# Shaping a minibinder against a Pleosporales HTH CENPB-type domain

A tryptophan on one of the target's helices is the landmark of this site, with side chains from both helices of a 66-residue minibinder gathered around it. The target is an HTH CENPB-type domain-containing protein from Pleosporales, and the sequence may cover just one domain. All structures and binding effects below are model predictions, so experiments could tell a different story.

Target sequence: MGAEYIAGYNRIPLSEAVRIAQNSESGVDHRLATFLESKLGEVWSKLQTQPNYILPPDEFALINYYRSRFGNNEIITKAIKRFWDNHRGSR

Starting binder: NPSPSEADIDSFAELMLAISEGRIEELERRRRERGPAAESEDERRIFRMILRHREMFARYLARRRA

The predicted pose of the binder on its target:
């Protein structure tokens, strides 16, 4: 269950997985949460290995999901703002 | 000062650390509300994974600031 694929989610676009997570009224199940966290790890890897990598729209949507999910957590929202300001500023 | 690419890498690592800490808080609160007996094996496995991720990003950031 760690960083491996979660059955079903690897067959749909990341944007669709984010949409499912955003619409979860009782909270996101652990398999979907793990899948999304693994996708964050992939973004981290691309940032490290691809010079001047710019997040595509579905990866920006992934970050915005975390901003919405953790909107009452100031540490997370400030970290998201710092990343956004930095990433957009480098354009 | 880090380059724009390095700033992206470091600020994303800070974000990943913050998310892992927020997830830990969620799982700890859930355990308090439901009691530890209600926690599934999957939930325990995920908690251990998140702890490993927090450690990894904390170590990365510590090395960058050294």
């Amino acid at each position: 269950m760690g960083a491996e694929y979660i059955a079903g989610y690897n067959r749909i676009p990341l944007s669709e997985a984010v949409r499912i997570a955003q619409n979860s009224e009782s909270g996101v199940d652990h398999r979907l949460a793990t899948f999304l966290e693994s996708k964050l790890g992939e973004v981290w890897s691309k940032l490290q290995t691809q010079p001047n990598y710019i997040l595509p729209p579905d990866e920006f949507a992934l970050i915005n999901y975390y901003r919405s999910r953790f909107g009452n957590n100031e540490i997370i929202t400030k970290a998201i703002k710092r990343f956004w300001d930095n990433h957009r500023g480098s354009r | 000062n880090p380059s724009p690419s390095e700033a992206d890498i470091d600020s994303f690592a800070e974000l990943m650390l913050a998310i892992s800490e927020g997830r830990i808080e969620e799982l700890e609160r859930r355990r308090r509300e439901r009691g530890p007996a209600a926690e599934s094996e999957d939930e325990r496995r995920i908690f251990r994974m998140i702890l490993r991720h927090r450690e990894m990003f904390a170590r990365y950031l510590a090395r960058r600031r050294a």

Each mutant is built on, and compared with, the current lead, initially the starting binder. Mutations always refer to the binder.

## 1. p.Asp8Leu + p.Ala18Tyr

In binder helix 1, Asp8 touches target Phe83 and hydrogen-bonds to His87, while Ala18 rests against target Ile75 and Ile76. The predicted effect is strongly negative. Leu8 keeps only Phe83, Tyr18 reaches target Asn73, and the binder shifts, losing a salt bridge to target Arg82. Crowding by tyrosine is plausible, but either mutation could be responsible.

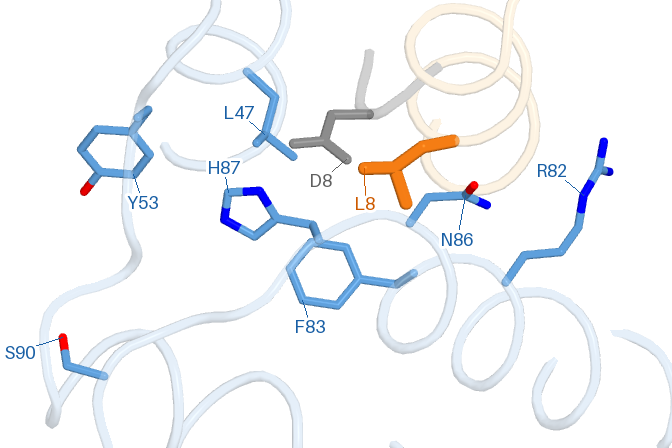
Close-up of p.Asp8Leu near target Phe83 and His87, with the old side chain gray, the new one orange and target residues blue. Only one of the repeated predictions is pictured each time, with dashes for its possible hydrogen bonds; a bond that most other predictions lack is treated as absent in the text.

## 2. p.Phe12Asn + p.Glu26Val

Phe12, in helix 1, sits among target Leu40, Val43, Trp44, Leu47, Ile63 and Phe83. Farther along, Glu26 pairs with target Arg69 and touches Phe70. Predicted affinity decreases sharply, and the binder cannot be placed reliably. Removing both a hydrophobic anchor and a salt bridge probably costs too much.

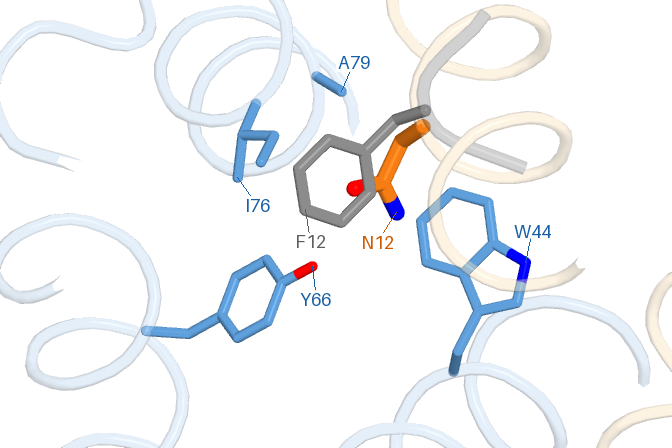
The p.Phe12Asn site, with the old binder overlaid on the new pose, near target Trp44, Tyr66, Ile76 and Ala79.

## 3. p.Ile46Leu

Ile46, in helix 2, touches only target His30. This mutant outperforms in silico and becomes the current lead. Leu46 adds target Ala33 and Thr34, while binder Met49 and Ile50 gain contact with target Glu37. Branching farther from the backbone seems to fit this helical surface better.

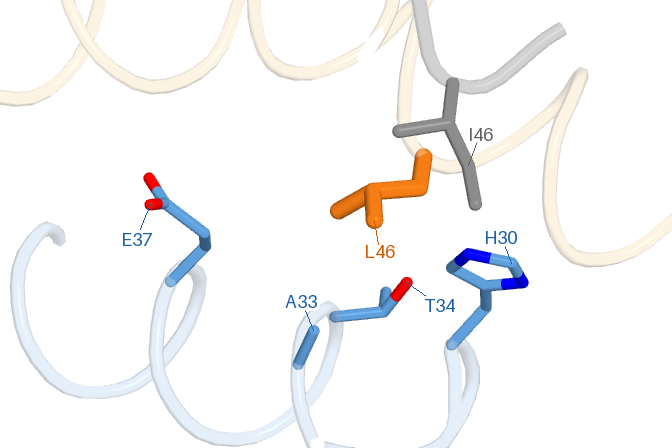
View of p.Ile46Leu beside target His30, Ala33 and Thr34.

## 4. p.Glu43Asp

Glu43, also in helix 2, leans on target His30. Shortening it is predicted to be harmful, so glutamate stays. Asp43 hardly reaches the histidine, and binder Asp42 loses contact with target Arg31. Since the charge is unchanged, reach is the likely issue.

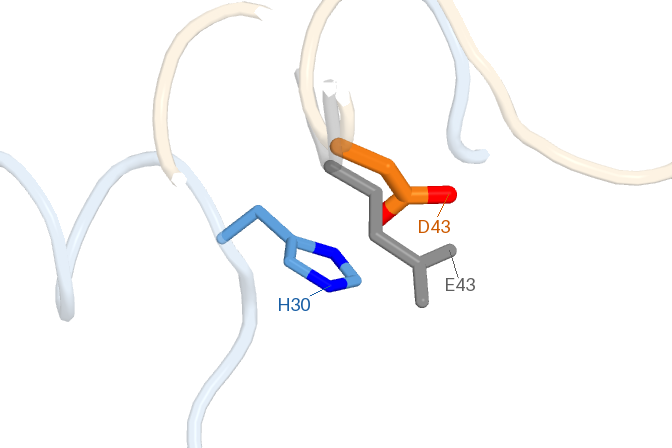
View of p.Glu43Asp beside target His30.

## 5. p.Ile19Trp

Ile19 lies in helix 1 against target Tyr66. Tryptophan is predicted to destabilize the complex severely and is dropped. No dependable binding arrangement emerges, so there are no new contacts to interpret. The indole may simply be too large.

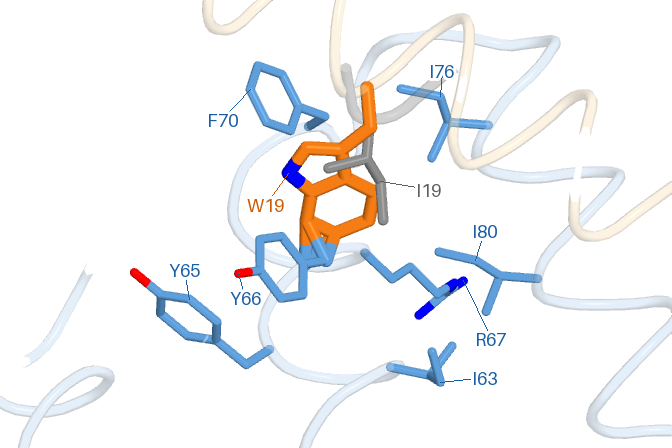
The p.Ile19Trp site among target Ile63, Tyr66, Phe70 and Ile76.

## 6. p.His53Asn

His53 of helix 2 contacts target Glu37. Predicted affinity is essentially unchanged, and the current lead stands. Asn53 hydrogen-bonds to the side chain and backbone of Glu37, but the binder shifts and its Asp8 lets go of target His87. The gains and losses may cancel.

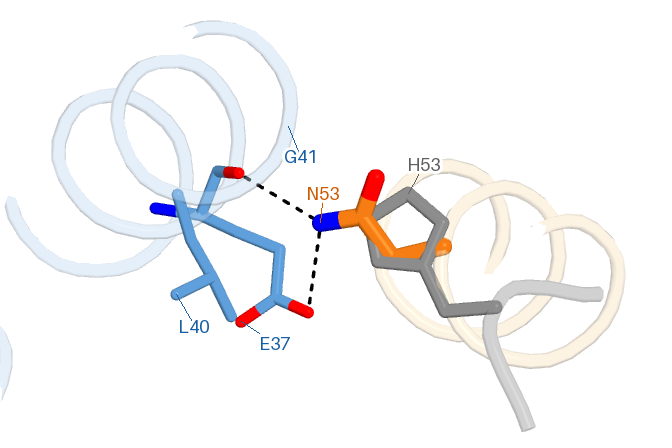
View of p.His53Asn with target Glu37, Leu40 and Gly41.

## 7. p.Glu14Ser + p.Ala18Val

On helix 1, Glu14 forms a salt bridge with target Arg82, and Ala18 meets target Ile75 and Ile76. The pair underperforms badly in silico. Ser14 has no lasting partner, and Val18 touches target Ile76 and Ala79 in a shifted pose. As in mutant 1, a larger residue 18 coincides with a lost Arg82 bridge, so the two possible causes remain entangled.

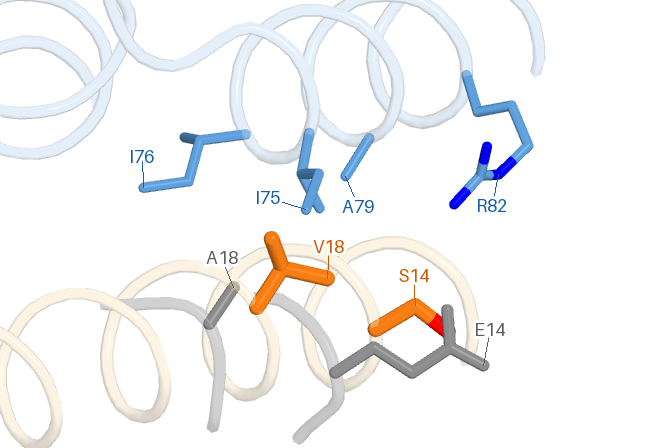
The p.Glu14Ser + p.Ala18Val sites with target Ile75, Ile76, Ala79 and Arg82.

## 8. p.Ile19Phe + p.Phe57Leu

Ile19 touches target Tyr66, and Phe57 of helix 2 lies against target Trp44. The combination is predicted to be harmless, without displacing the current lead. Phe19 adds target Ile63 and Ile76, while Leu57 still reaches Trp44. Position 19 apparently accommodates a phenyl ring, although one mutation could be offsetting the other.

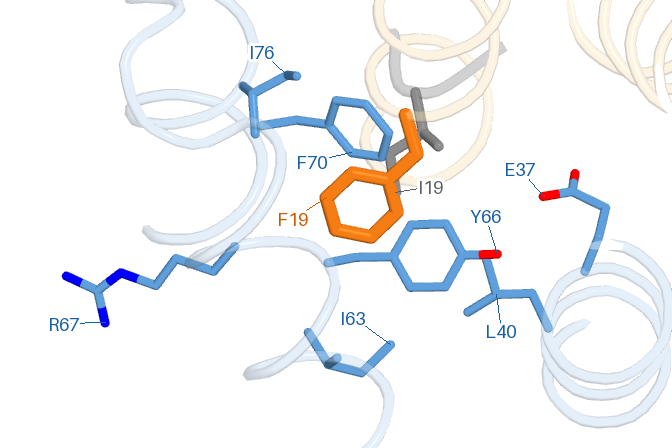
View of p.Ile19Phe among target Ile63, Tyr66 and Ile76.

## 9. p.Phe12Asn + p.Arg30His

Phe12 fills the hydrophobic patch beside target Trp44, whereas binder Arg30, in helix 1, only grazes target His30. Here the predicted effect is heavily negative. Asn12 retains just target Leu47 and Phe83, and the binder's new histidine finds no steady contact. Losing the ring is the likelier cause, though it is not tested alone here.

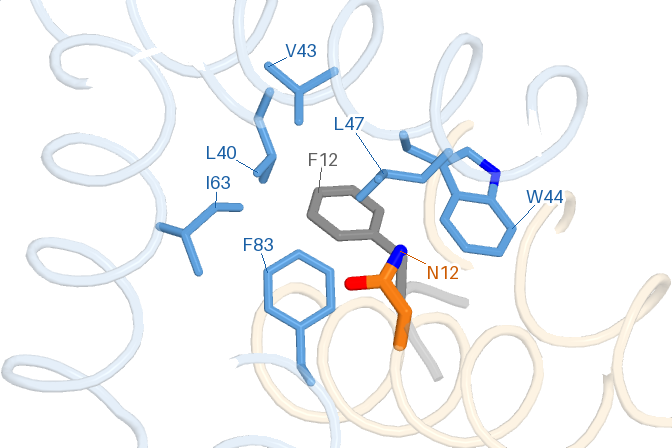
The p.Phe12Asn site among target Leu40, Trp44, Leu47 and Phe83.

## 10. p.Asp8Val + p.Ile9Leu

Asp8 contacts target Phe83 and His87. Its neighbour Ile9 touches target Trp44, Leu47 and Gln48, with a backbone hydrogen bond to the tryptophan. Predicted affinity increases, and both mutations join the current lead. Val8 gives up the His87 hydrogen bonds and nestles against target Leu47, Phe83 and Asn86, while Leu9 keeps the same packing partners. A nonpolar side chain may suit this hydrophobic edge better than a carboxylate, but the credit belongs to the pair.

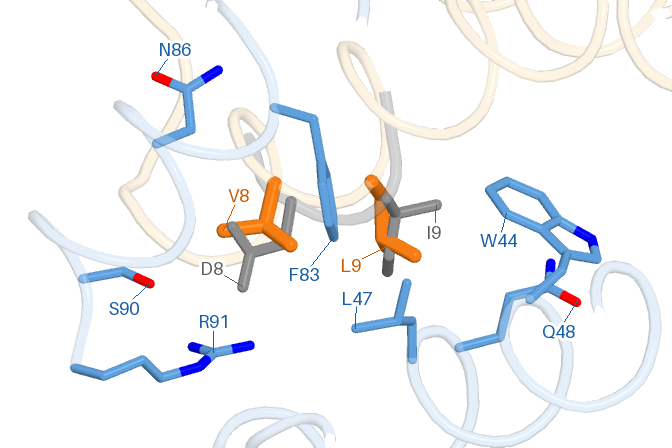
View of p.Asp8Val + p.Ile9Leu with target Trp44, Leu47, Gln48, Phe83 and Asn86.

## 11. p.Leu46Val

Leu46 spans target His30, Ala33 and Thr34. Valine underperforms in silico, so leucine remains. Val46 reaches only His30, just as isoleucine did, which suggests that beta-branched residues cover this surface poorly.

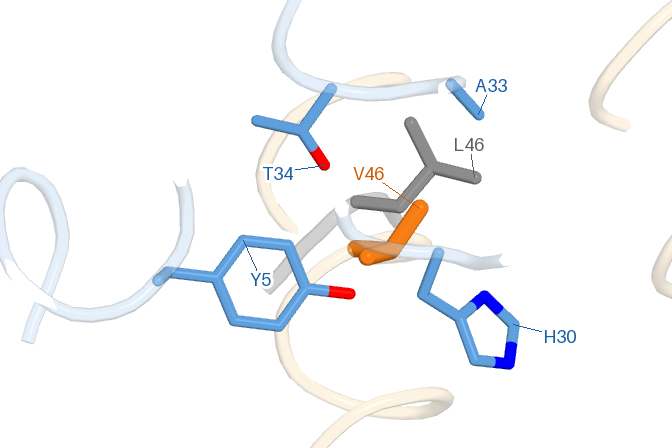
The p.Leu46Val site beside target His30, Ala33 and Thr34.

## 12. p.Ser11Trp + p.Ile19Tyr

Ser11, in helix 1, touches target Arg82 and Phe83 and hydrogen-bonds to Asn86. Ile19 now contacts target Tyr66 and Ile76. Together the mutations are predicted to be very harmful. Trp11 meets target Ile63 and Phe83 without the hydrogen bond, Tyr19 trades Ile76 for target Phe70, and binder Ser5 and Ala7 lose their hydrogen bonds to the target. Added bulk at either position may unseat the start of the helix.

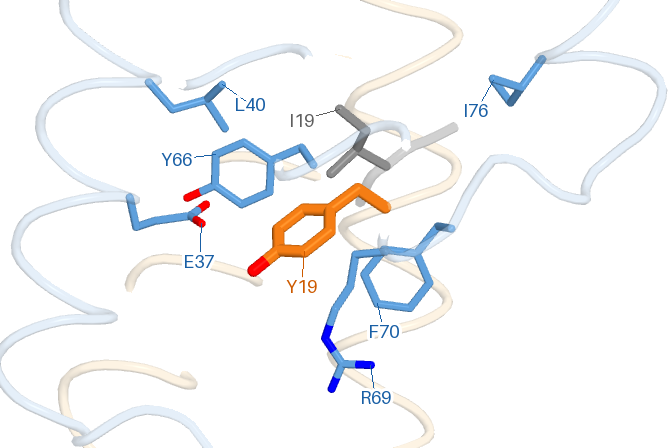
View of p.Ile19Tyr near target Tyr66, Phe70 and Ile76.

## 13. p.Asp42Met

Asp42 of helix 2 makes a salt bridge with target Arg31. With methionine, predicted affinity decreases. Met42 lies against target His30 and Arg31, while binder Arg30 and Leu46 lose contact with that histidine. The cost could come from the missing charge pair or from displacing these neighbours.

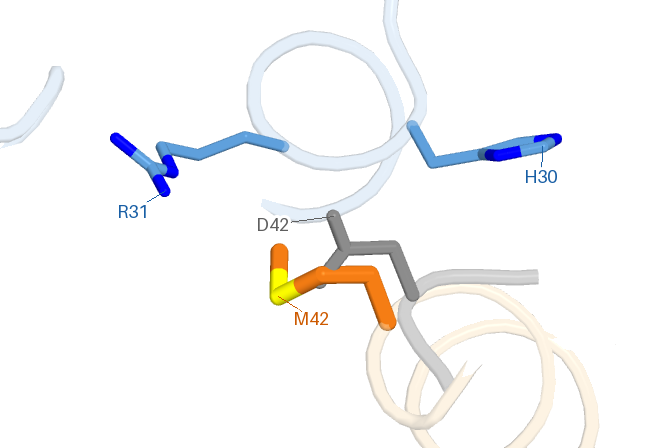
The p.Asp42Met site with target His30 and Arg31.

## 14. p.Ser20Asn + p.Asp42Asn

Ser20, in helix 1, brushes target Glu37, and Asp42 pairs with target Arg31. The predicted effect is neutral, leaving the current lead in place. Both asparagines make only marginal contact. The salt bridge therefore looks dispensable, which points toward disturbed packing in mutant 13, although compensation elsewhere is possible here.

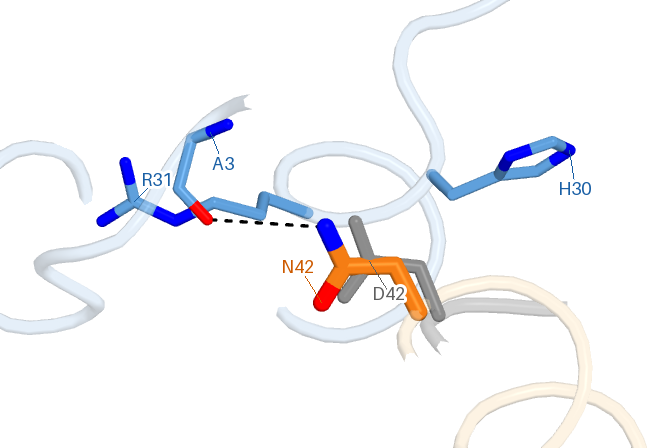
View of p.Asp42Asn near target His30 and Arg31.

## 15. p.Phe12Asp + p.Leu46Met

Phe12 sits against target Val43, Trp44, Leu47 and Phe83, and Leu46 covers target His30, Ala33 and Thr34. This mutant is predicted to destabilize the complex greatly, and no trustworthy pose results. Burying a charge in a hydrophobic patch is the probable problem, but methionine's share is unknown.

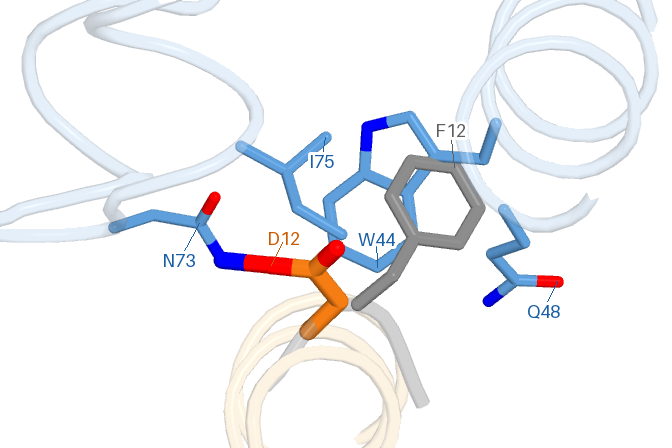
The p.Phe12Asp site, with the old binder superimposed on the new pose, near target Trp44, Gln48, Asn73 and Ile75.

## 16. p.Gly22Ala + p.Met56Phe

Gly22 of helix 1 skims target Phe70, Asn73 and Ile76, and Met56 of helix 2 scarcely reaches target Trp44. The pair is predicted to be helpful and is carried forward. Ala22 settles against Phe70 and Phe56 against Trp44. Both seem to fill loose spots, and alanine also favors a helix more than glycine does, though neither contribution is isolated.

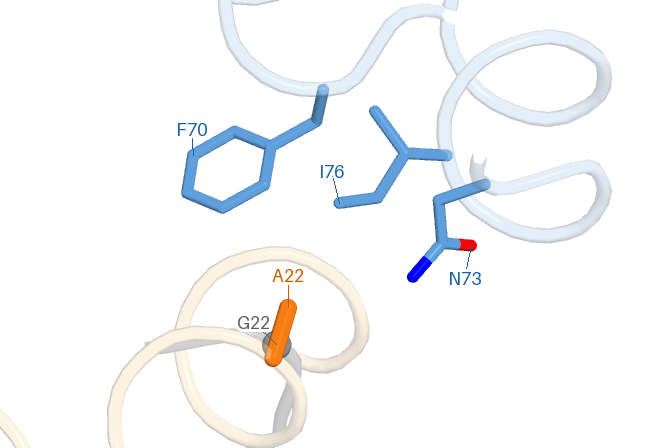
View of p.Gly22Ala beside target Phe70, Asn73 and Ile76.

## 17. p.Phe12Ile

The ring of Phe12 contacts target Val43, Trp44, Leu47 and Phe83. Isoleucine has a negative predicted effect and is not kept. Ile12 holds Trp44 and Phe83 and adds target Leu40, but misses Val43 and Leu47. Hydrophobicity alone appears insufficient, so the ring's size and shape probably matter too.

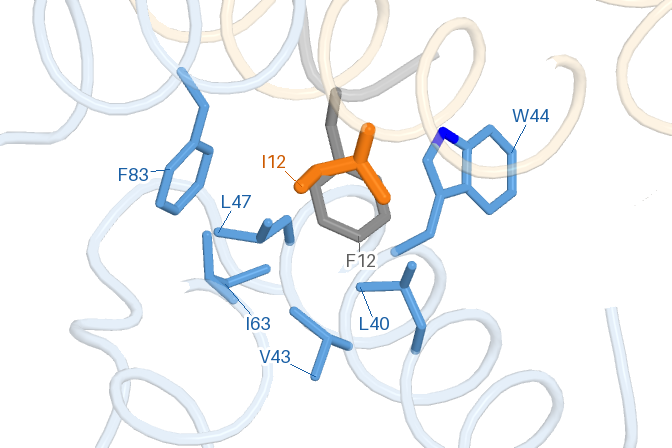
The p.Phe12Ile site among target Leu40, Val43, Trp44, Leu47 and Phe83.

## What this target wants

The best design is mutant 16, which carries p.Asp8Val + p.Ile9Leu + p.Gly22Ala + p.Ile46Leu + p.Met56Phe. It far outperforms the starting binder in silico, with a confidently predicted interface.

Final binder: NPSPSEAVLDSFAELMLAISEARIEELERRRRERGPAAESEDERRLFRMILRHREFFARYLARRRA

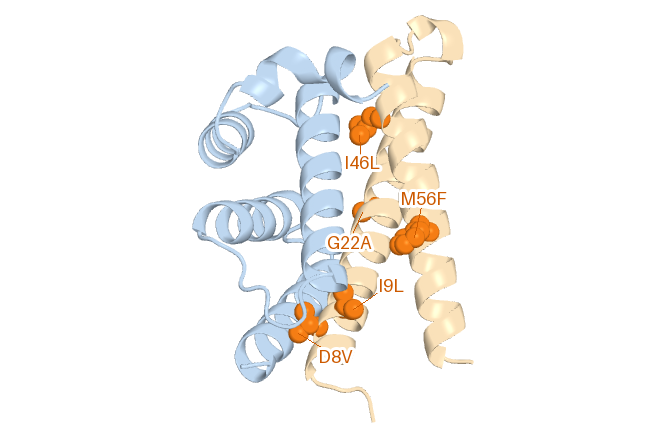
The final complex, with the target pale blue, the binder pale orange and side chains that differ from the start as orange spheres.

The predictions favor a hydrophobic core around target Trp44, Leu47 and Phe83. Binder Phe12 is its anchor, supported by the Val8 and Leu9 pair, while Phe56, Phe57 and Tyr60 meet the tryptophan from helix 2. Along helix 1, they favor small residues at 11, 18 and 22, isoleucine or possibly phenylalanine at 19, and keeping Glu14 and Glu26 opposite target Arg82 and Arg69. Most of that evidence comes from paired mutations.

Near target His30, the models prefer leucine at binder position 46 and the reach of glutamate at 43, with aspartate or asparagine at 42. They argue against polar, charged or smaller replacements for Phe12, tryptophan at 19, methionine at 42 and beta branching at 46.